# Editing a minibinder against archaeal RNase P component 2

Target, archaeal RNase P component 2 (possibly one domain of it): MGVKEFRHRYIVFEIDAPRAIERWELIKEFQRRASQMGLDQSDEIRPWLTAFQTNRGILRCSHCDKDKAIELLTSISEVGDDRVKISISTITTSGTIRKAKESL

Starting binder, 81 residues: VPEKKIEKMAEKKMDKAPKNPEEAANYVAYDAVAEFMAEIEEEEEKMSGEKQREITKFLIKLYKKFKKKFKKKFKKKLKKS

In silico complex, binder last:
Amino acid sequence: MGVKEFRHRYIVFEIDAPRAIERWELIKEFQRRASQMGLDQSDEIRPWLTAFQTNRGILRCSHCDKDKAIELLTSISEVGDDRVKISISTITTSGTIRKAKESL
Amino acid sequence: VPEKKIEKMAEKKMDKAPKNPEEAANYVAYDAVAEFMAEIEEEEEKMSGEKQREITKFLIKLYKKFKKKFKKKFKKKLKKS
């Protein structure tokens, strides 16, 4: 049996958009894309938007799913009923929330 | 019990939710759980990995339960409108 240490990973991201993006708009697209990628089928791997302010946020995931969580974020190119075009990029990843919050 | 606290957090978000009942339920359930996760993040990091995994599994079950519950609530609100 290998070591099964569960730890959270925090991905700090930034949105480049022509208007302010509301939290609910982002959550809707995030949930839709996670479903398309099959990330909503396990009790352990769903990424969570634990912080969002203006144009930066923190996505929490398990450390094993970091690459999938980054793929999810960067694959979102439109949000809202008006389908405004956006670009999401990662600023940093962190094993602690304290370090992640320093990049907000 | 954190279930009641998270449920109240979701209820507070109903006024800002989208008009579509399913989208609204998904939003309030997800965001309430995410907000609770943010509230406990620093204390949770002090816990063992096993405990962190246990808490995450519990919160995901609540999220799924609240999606169903709030979908019904939003459908009832539309019928009254």

The binder meets the target mainly through two helices. Helix 2 runs from the target's Trp24 and Ile27, past Trp48, to Tyr10 and Ile97. Helix 3 faces the target's Phe6, Asp43 and Glu44, and both helices reach its Arg60.

All structures and binding effects here come from computation, not experiment. Each mutant is built from the best design so far, the current lead, and compared with it.

## 1. D31H and I60M

Taken together, D31H and I60M appear to favor predicted binding. Binder position 31 trades a salt bridge with target Arg23 for packing against target Trp24. Binder Met60 keeps isoleucine's contacts with the target's Asp43 and Trp48 and also reaches Arg46, perhaps because it is longer and more flexible. Either edit could be responsible, and both carry forward.

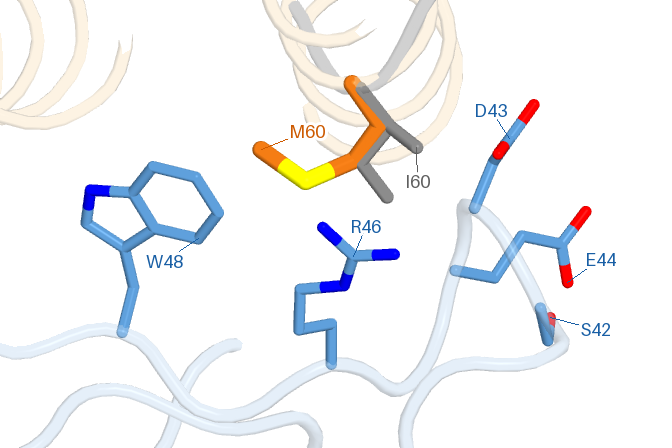
I60M, with the old side chain gray, the new one orange, and target residues including Asp43, Arg46 and Trp48 blue. Dashes in these pictures mark polar contacts in a single prediction; the description keeps to bonds found in a majority of the models.

## 2. N26F and M37T

If N26F and M37T are applied, binding is predicted to fall sharply. Binder Phe26 spreads over the target's Trp24, Ile27 and Gln31 but forfeits a hydrogen bond to Gln31. The short binder Thr37 cannot reach target Trp48, and binder Met60 loses that ring too. The new packing may not repay these losses, and the lead stays.

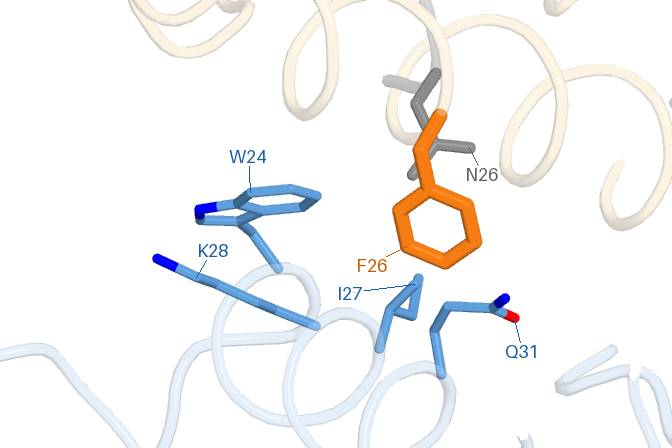
N26F beside target Trp24, Ile27 and Gln31.

## 3. P18L, E44Y and K64P

Our model estimates that P18L, E44Y and K64P greatly diminish binding. The mutant cannot be placed reliably, so its contacts are unknown. In the lead, binder Glu44 and Lys64 form salt bridges with target Arg60 and Asp43, respectively. Removing both charges while putting proline into helix 3 is plausibly costly. None is kept.

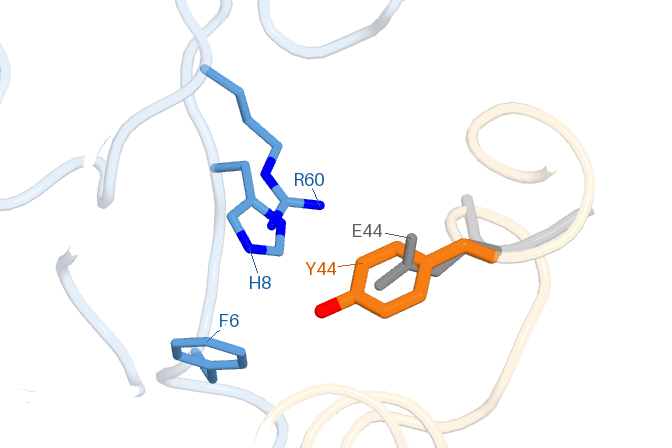
E44Y beside target Phe6, His8 and Arg60.

## 4. M37R and S48N

Against the current lead, the mutant with M37R and S48N is computed to be far worse. Binder Met37 lies against the target's Trp48, Thr50 and Arg60. Arginine retains only Arg60, where like charges probably repel. Binder Ser48 only grazes target Glu5, and asparagine finds no lasting partner. Both edits are dropped.

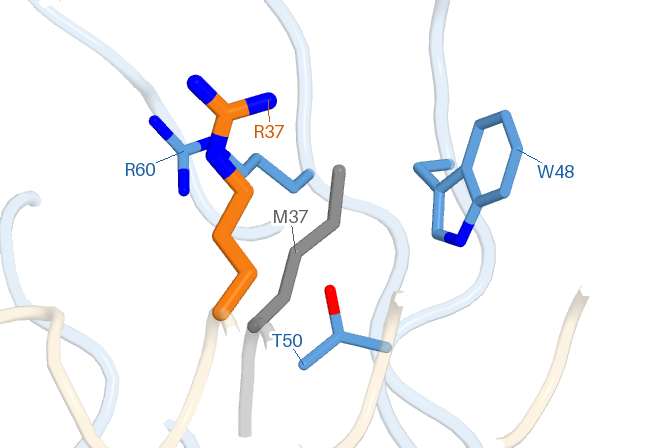
M37R beside target Trp48, Thr50 and Arg60.

## 5. N26G and E41R

It would seem that N26G and E41R leave predicted affinity much lower. Binder Gly26 bonds to target Gln31 through its backbone, but loses target Trp24 and may loosen the helix. Binder Arg41 gains contact with the target's His8 and Tyr10 while giving up glutamate's salt bridge to Lys101. The lead is unchanged.

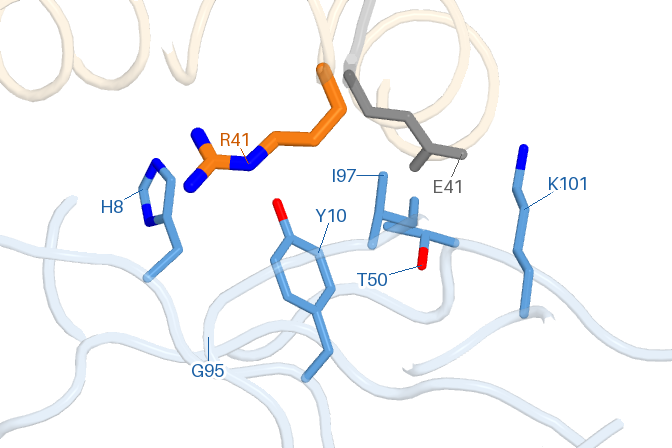
E41R among target His8, Tyr10, Ile97 and Lys101.

## 6. T56N and K57R

Were the binder to take on T56N and K57R, the expected result would be improved binding. Binder Thr56 only brushes the target, whereas asparagine hydrogen-bonds to the target's His8, Arg60 and Glu44 backbone. An amide can both donate and accept, which suits this polar patch. Binder Arg57 preserves lysine's salt bridge to target Glu44. The contacts point toward Asn56, though its effect is not isolated. Both edits join the lead.

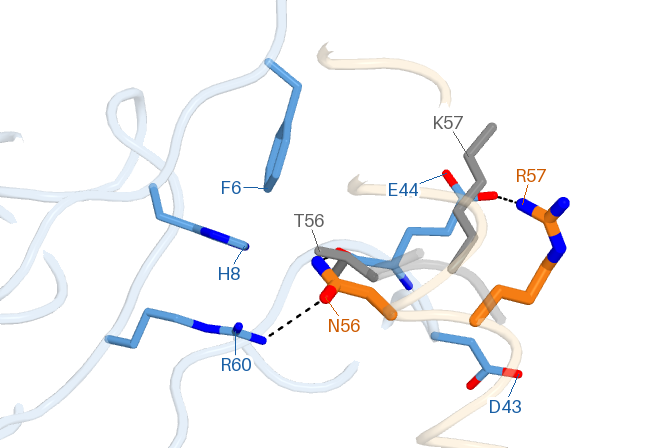
T56N and K57R near target His8, Asp43, Glu44 and Arg60.

## 7. A34F, R53M and N56V

As a group, A34F, R53M and N56V appear to disfavor predicted binding. Binder Phe34 adds packing against the target's Arg23, Leu49, Thr50 and Ala51. However, binder Met53 loses the salt bridge to target Glu44, and nonpolar Val56 cannot make asparagine's hydrogen bonds. The polar losses may outweigh the gain, and the lead stands.

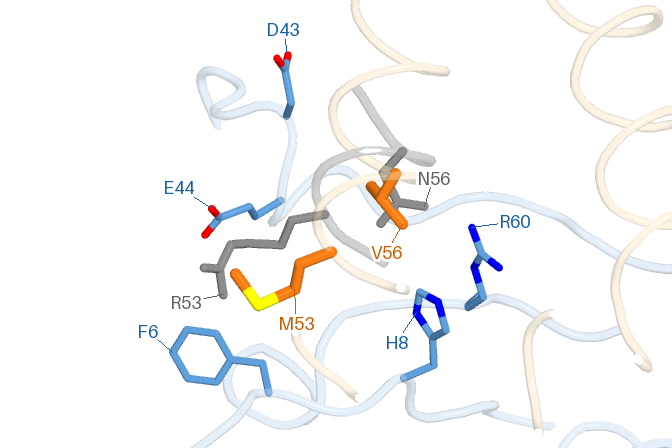
N56V and R53M near target Phe6, His8, Glu44 and Arg60.

## 8. H31L and R53L

If H31L and R53L are introduced, binding is expected to go down. Binder Leu31 still touches target Arg23, but without histidine's hydrogen bond. Binder Leu53 rests on the target's Phe6 and Ile45, but cannot pair with its Glu44. Packing alone seems a poor substitute, and neither leucine is kept.

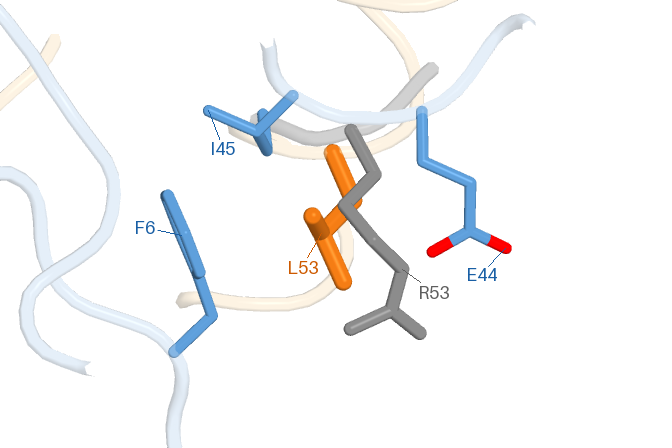
R53L beside target Phe6, Glu44 and Ile45.

## 9. E23Q, A34M and E45K

Our model estimates that E23Q, A34M and E45K weaken binding severely. No dependable bound arrangement emerges, leaving only the old contacts as clues. Binder Glu23 pairs with target Lys28, while binder Ala34 makes little contact. Binder Glu45 hydrogen-bonds to the target's Tyr10 and Ile97 backbone, an acceptor role that a lysine side chain cannot fill. All are discarded.

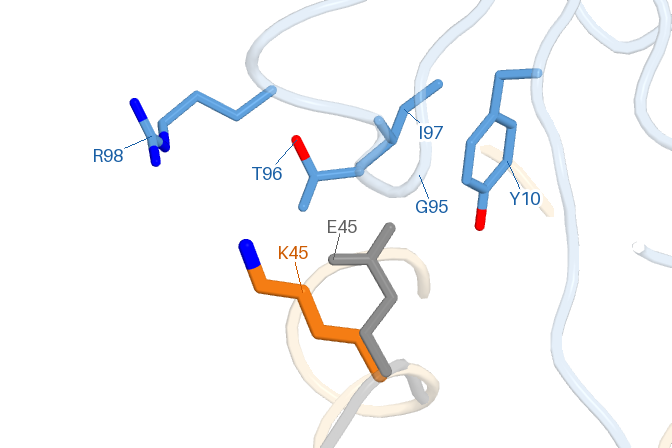
E45K, with the mutant laid onto the earlier design's pose, near target Tyr10, Thr96 and Ile97.

## 10. A34N, E41S and R53Y

Compared with the current lead, A34N, E41S and R53Y give much worse predicted binding. Binder Asn34 gains a hydrogen bond to the target's Leu49 backbone. Meanwhile binder Ser41 loses target Tyr10, and binder Tyr53 lies against the target's Val3 and Phe6 without the bridge to its Glu44. These losses may dominate, and the lead stays.

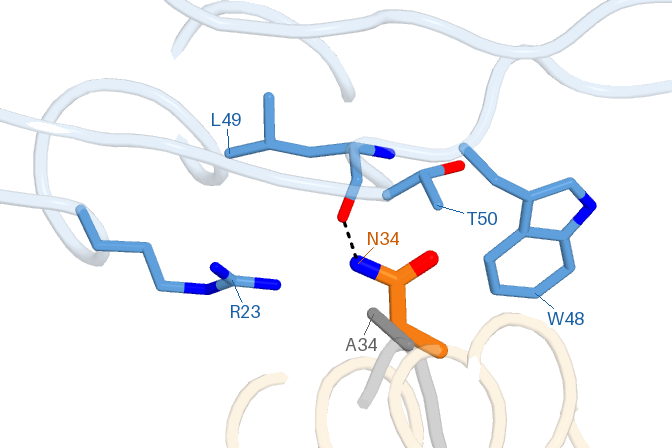
A34N beside target Trp48, Leu49 and Thr50.

## 11. A38M, E54A and L62Q

It would seem that A38M, E54A and L62Q leave modelled affinity higher. Binder Ala38 scarcely reaches the target, while methionine extends across its Thr50, Ala51, Ile97 and Lys101, apparently covering unused nonpolar surface. Binder positions 54 and 62 have no persistent target contact before or after. Met38 is thus a plausible explanation, though indirect effects of the others remain possible. All three carry forward.

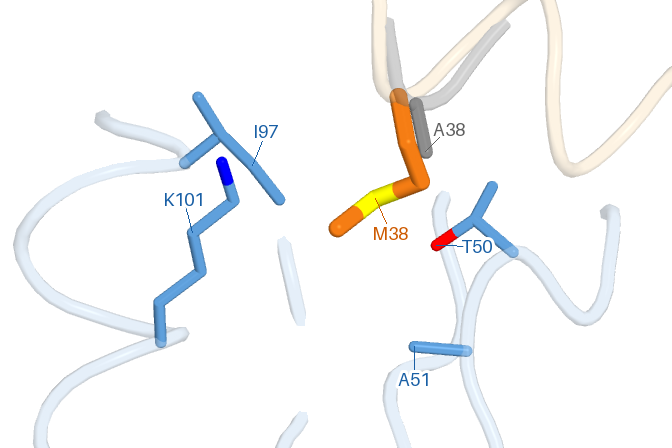
A38M among target Thr50, Ala51, Ile97 and Lys101.

## 12. Y27A and E44K

Were the binder to adopt Y27A and E44K, the predicted result would be a large loss of binding. Binder Ala27 retains target Trp24 but loses tyrosine's contact with target Arg23. At binder position 44, a salt bridge to target Arg60 becomes a probably repulsive meeting of positive charges. Neither edit is kept.

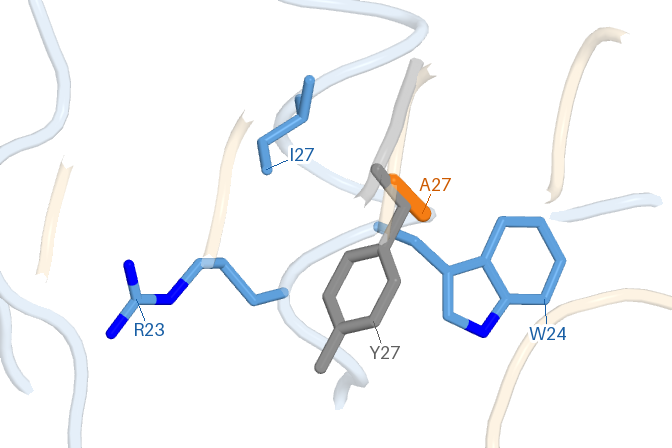
Y27A beside target Arg23, Trp24 and Ile27.

## 13. E23R and E41G

Taken as a pair, E23R and E41G appear roughly neutral for predicted binding. Binder Arg23 switches salt-bridge partners from target Lys28 to target Asp81 and touches the target's Trp24, though it remains near the positive Lys28. Binder Gly41 gives up polar bonds to the target's His8, Tyr10 and Arg60, while binder Glu44 picks up His8. The contacts do not fully explain why this costs so little. The lead is retained.

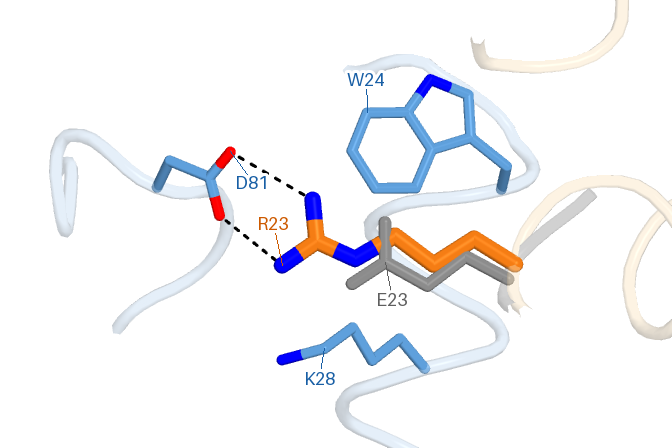
E23R near target Trp24, Lys28 and Asp81.

## 14. P18A and E41V

If P18A and E41V are applied, computed binding drops steeply. Binder Ala18 loses proline's contact with target Trp24. Binder Val41 still meets the target's Tyr10 and Ile97 but makes no polar bonds. Mutant 13 tolerates losing those bonds, so the cause may instead involve the altered loop or valine's poor fit to helices. Both edits are dropped.

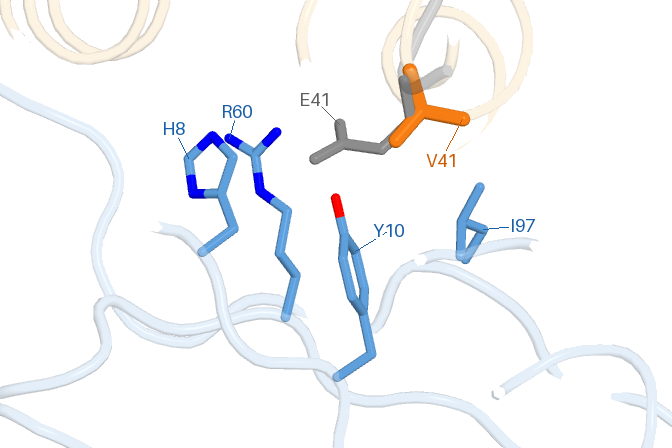
E41V among target His8, Tyr10, Arg60 and Ile97.

## 15. Y30V and G49R

Our model estimates that Y30V and G49R strongly reduce binding. Binder Tyr30 nestles among the target's Ile27, Gln31, Trp48 and Leu49 and hydrogen-bonds to the Leu49 backbone. Valine keeps only Ile27 and Trp48, probably underfilling the site. Binder Arg49 adds packing against target Phe6, but the lead stands.

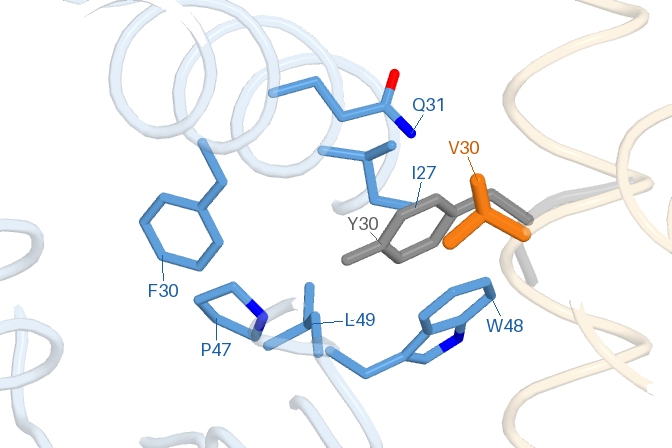
Y30V among target Ile27, Gln31, Trp48 and Leu49.

## 16. P18N and Y30W

Set against the current lead, P18N with Y30W is predicted to be far worse. Binder Trp30 reaches target Phe30 but loses both the packing and the hydrogen bond with target Leu49, suggesting that aromatic bulk cannot replace tyrosine's hydroxyl. Binder Asn18 also loses target Trp24, so the cost may be shared. Neither carries forward.

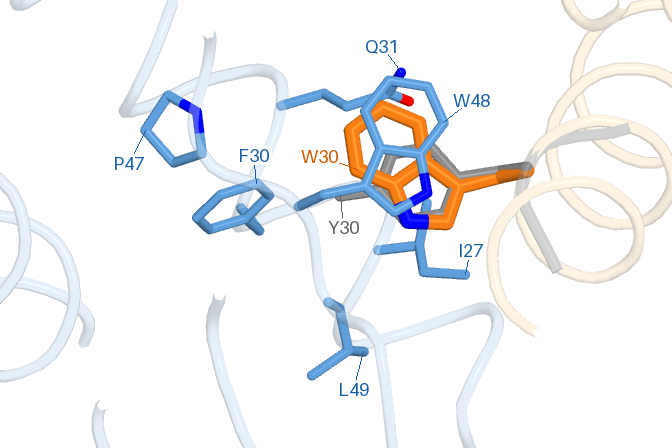
Y30W among target Ile27, Phe30, Trp48 and Leu49.

## 17. Y30S and M37Q

It would seem that Y30S and M37Q leave computed affinity far lower. Binder Ser30 has a hydroxyl but lacks tyrosine's reach, and only skims the target's Arg23 and Ile27. Binder Gln37 exchanges packing against target Trp48 for a hydrogen bond to it. Both probably leave nonpolar surface less well covered, and both are dropped.

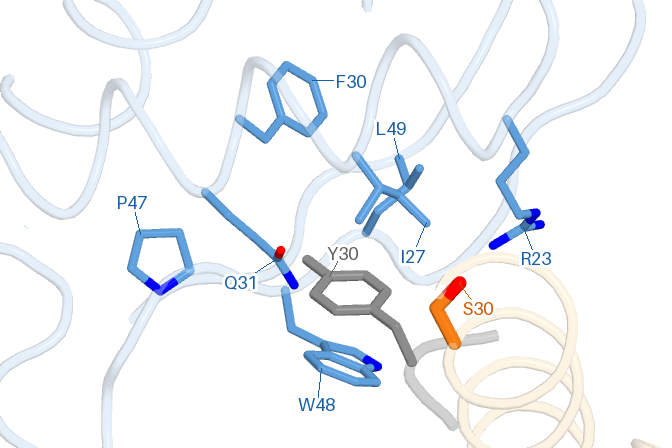
Y30S near target Arg23, Ile27, Trp48 and Leu49.

## 18. M37F, R53I and R57K

Were the binder to take on M37F, R53I and R57K, the expected result would be weaker binding. Binder Phe37 keeps the target's Trp48 and Arg60 but loses Thr50, perhaps because a rigid ring adapts less readily than methionine. Binder positions 53 and 57 both lose their salt bridges to target Glu44. The lead is unchanged.

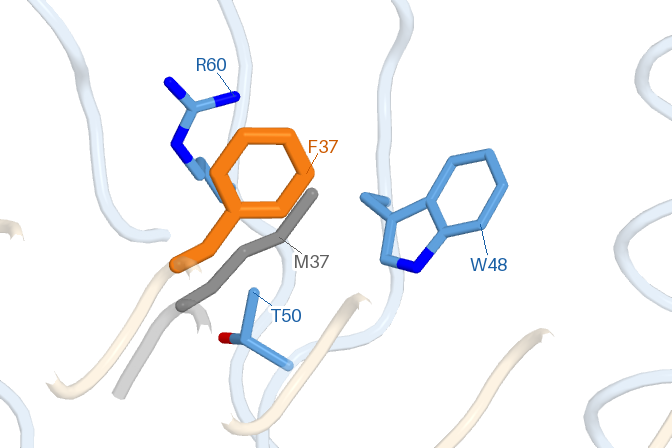
M37F beside target Trp48, Thr50 and Arg60.

## 19. E44A and R53K

Together, E44A and R53K appear to disfavor predicted binding strongly. Binder Ala44 cannot pair with target Arg60. Binder Lys53 keeps target Phe6 but, despite its charge, loses target Glu44. The binder also shifts on the target, suggesting that these bridges help position it. Neither edit is kept.

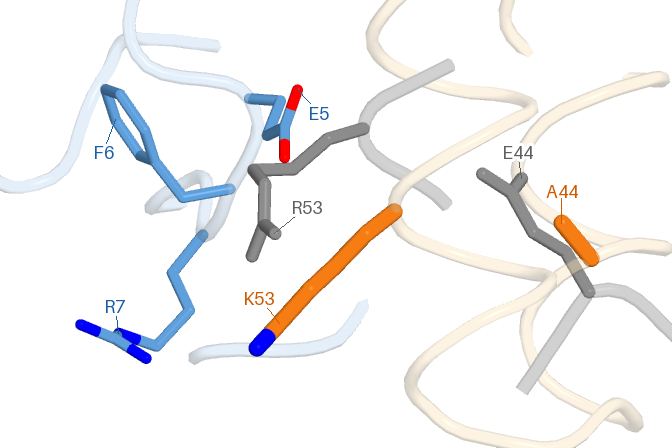
R53K and E44A, with the old binder laid onto the new pose, near target Glu5, Phe6 and Arg7.

## What this target wants from a binder

Mutant 11 is the best design overall, carrying D31H, A38M, E54A, T56N, K57R, I60M and L62Q. It is predicted to bind far better than the start, and its interface is modelled with confidence.

Final binder: VPEKKIEKMAEKKMDKAPKNPEEAANYVAYHAVAEFMMEIEEEEEKMSGEKQRAINRFLMKQYKKFKKKFKKKFKKKLKKS

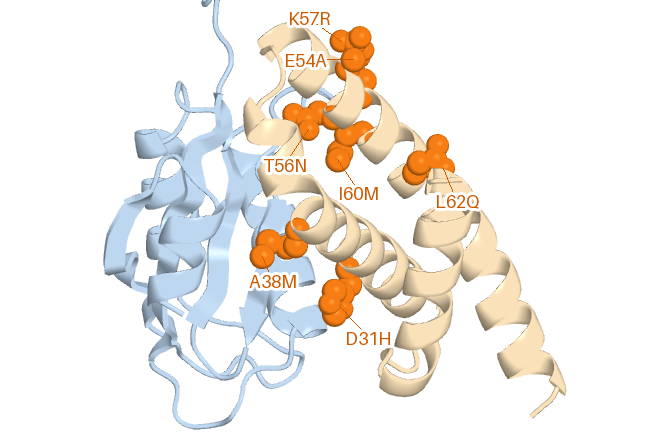
The whole final complex, with the target pale blue, the binder pale orange and side chains that differ from the start as orange spheres.

Because every mutant combines edits, preferences at single positions are inferences. On helix 2, the predictions favor binder Tyr30, whose ring and hydroxyl suit the site around target Leu49. They also favor flexible, nonpolar methionines at binder positions 37 and 38, covering the target's Trp48, Thr50 and Ile97.

Around this packing, they favor matched polar partners: an acid at binder position 44 for target Arg60, arginines at binder positions 53 and 57 for target Glu44, and binder Asn56 for the target's His8, Arg60 and Glu44 backbone. Thinner evidence supports keeping the binder's Pro18, Asn26, Tyr27, His31, Glu45 and Met60. Binder Glu23 and Glu41 can be replaced in at least one combination.

The predictions discourage smaller or larger replacements for binder Tyr30, positive charge at binder positions 37 or 44 beside target Arg60, and trading the polar bonds of helix 3 for nonpolar contact alone.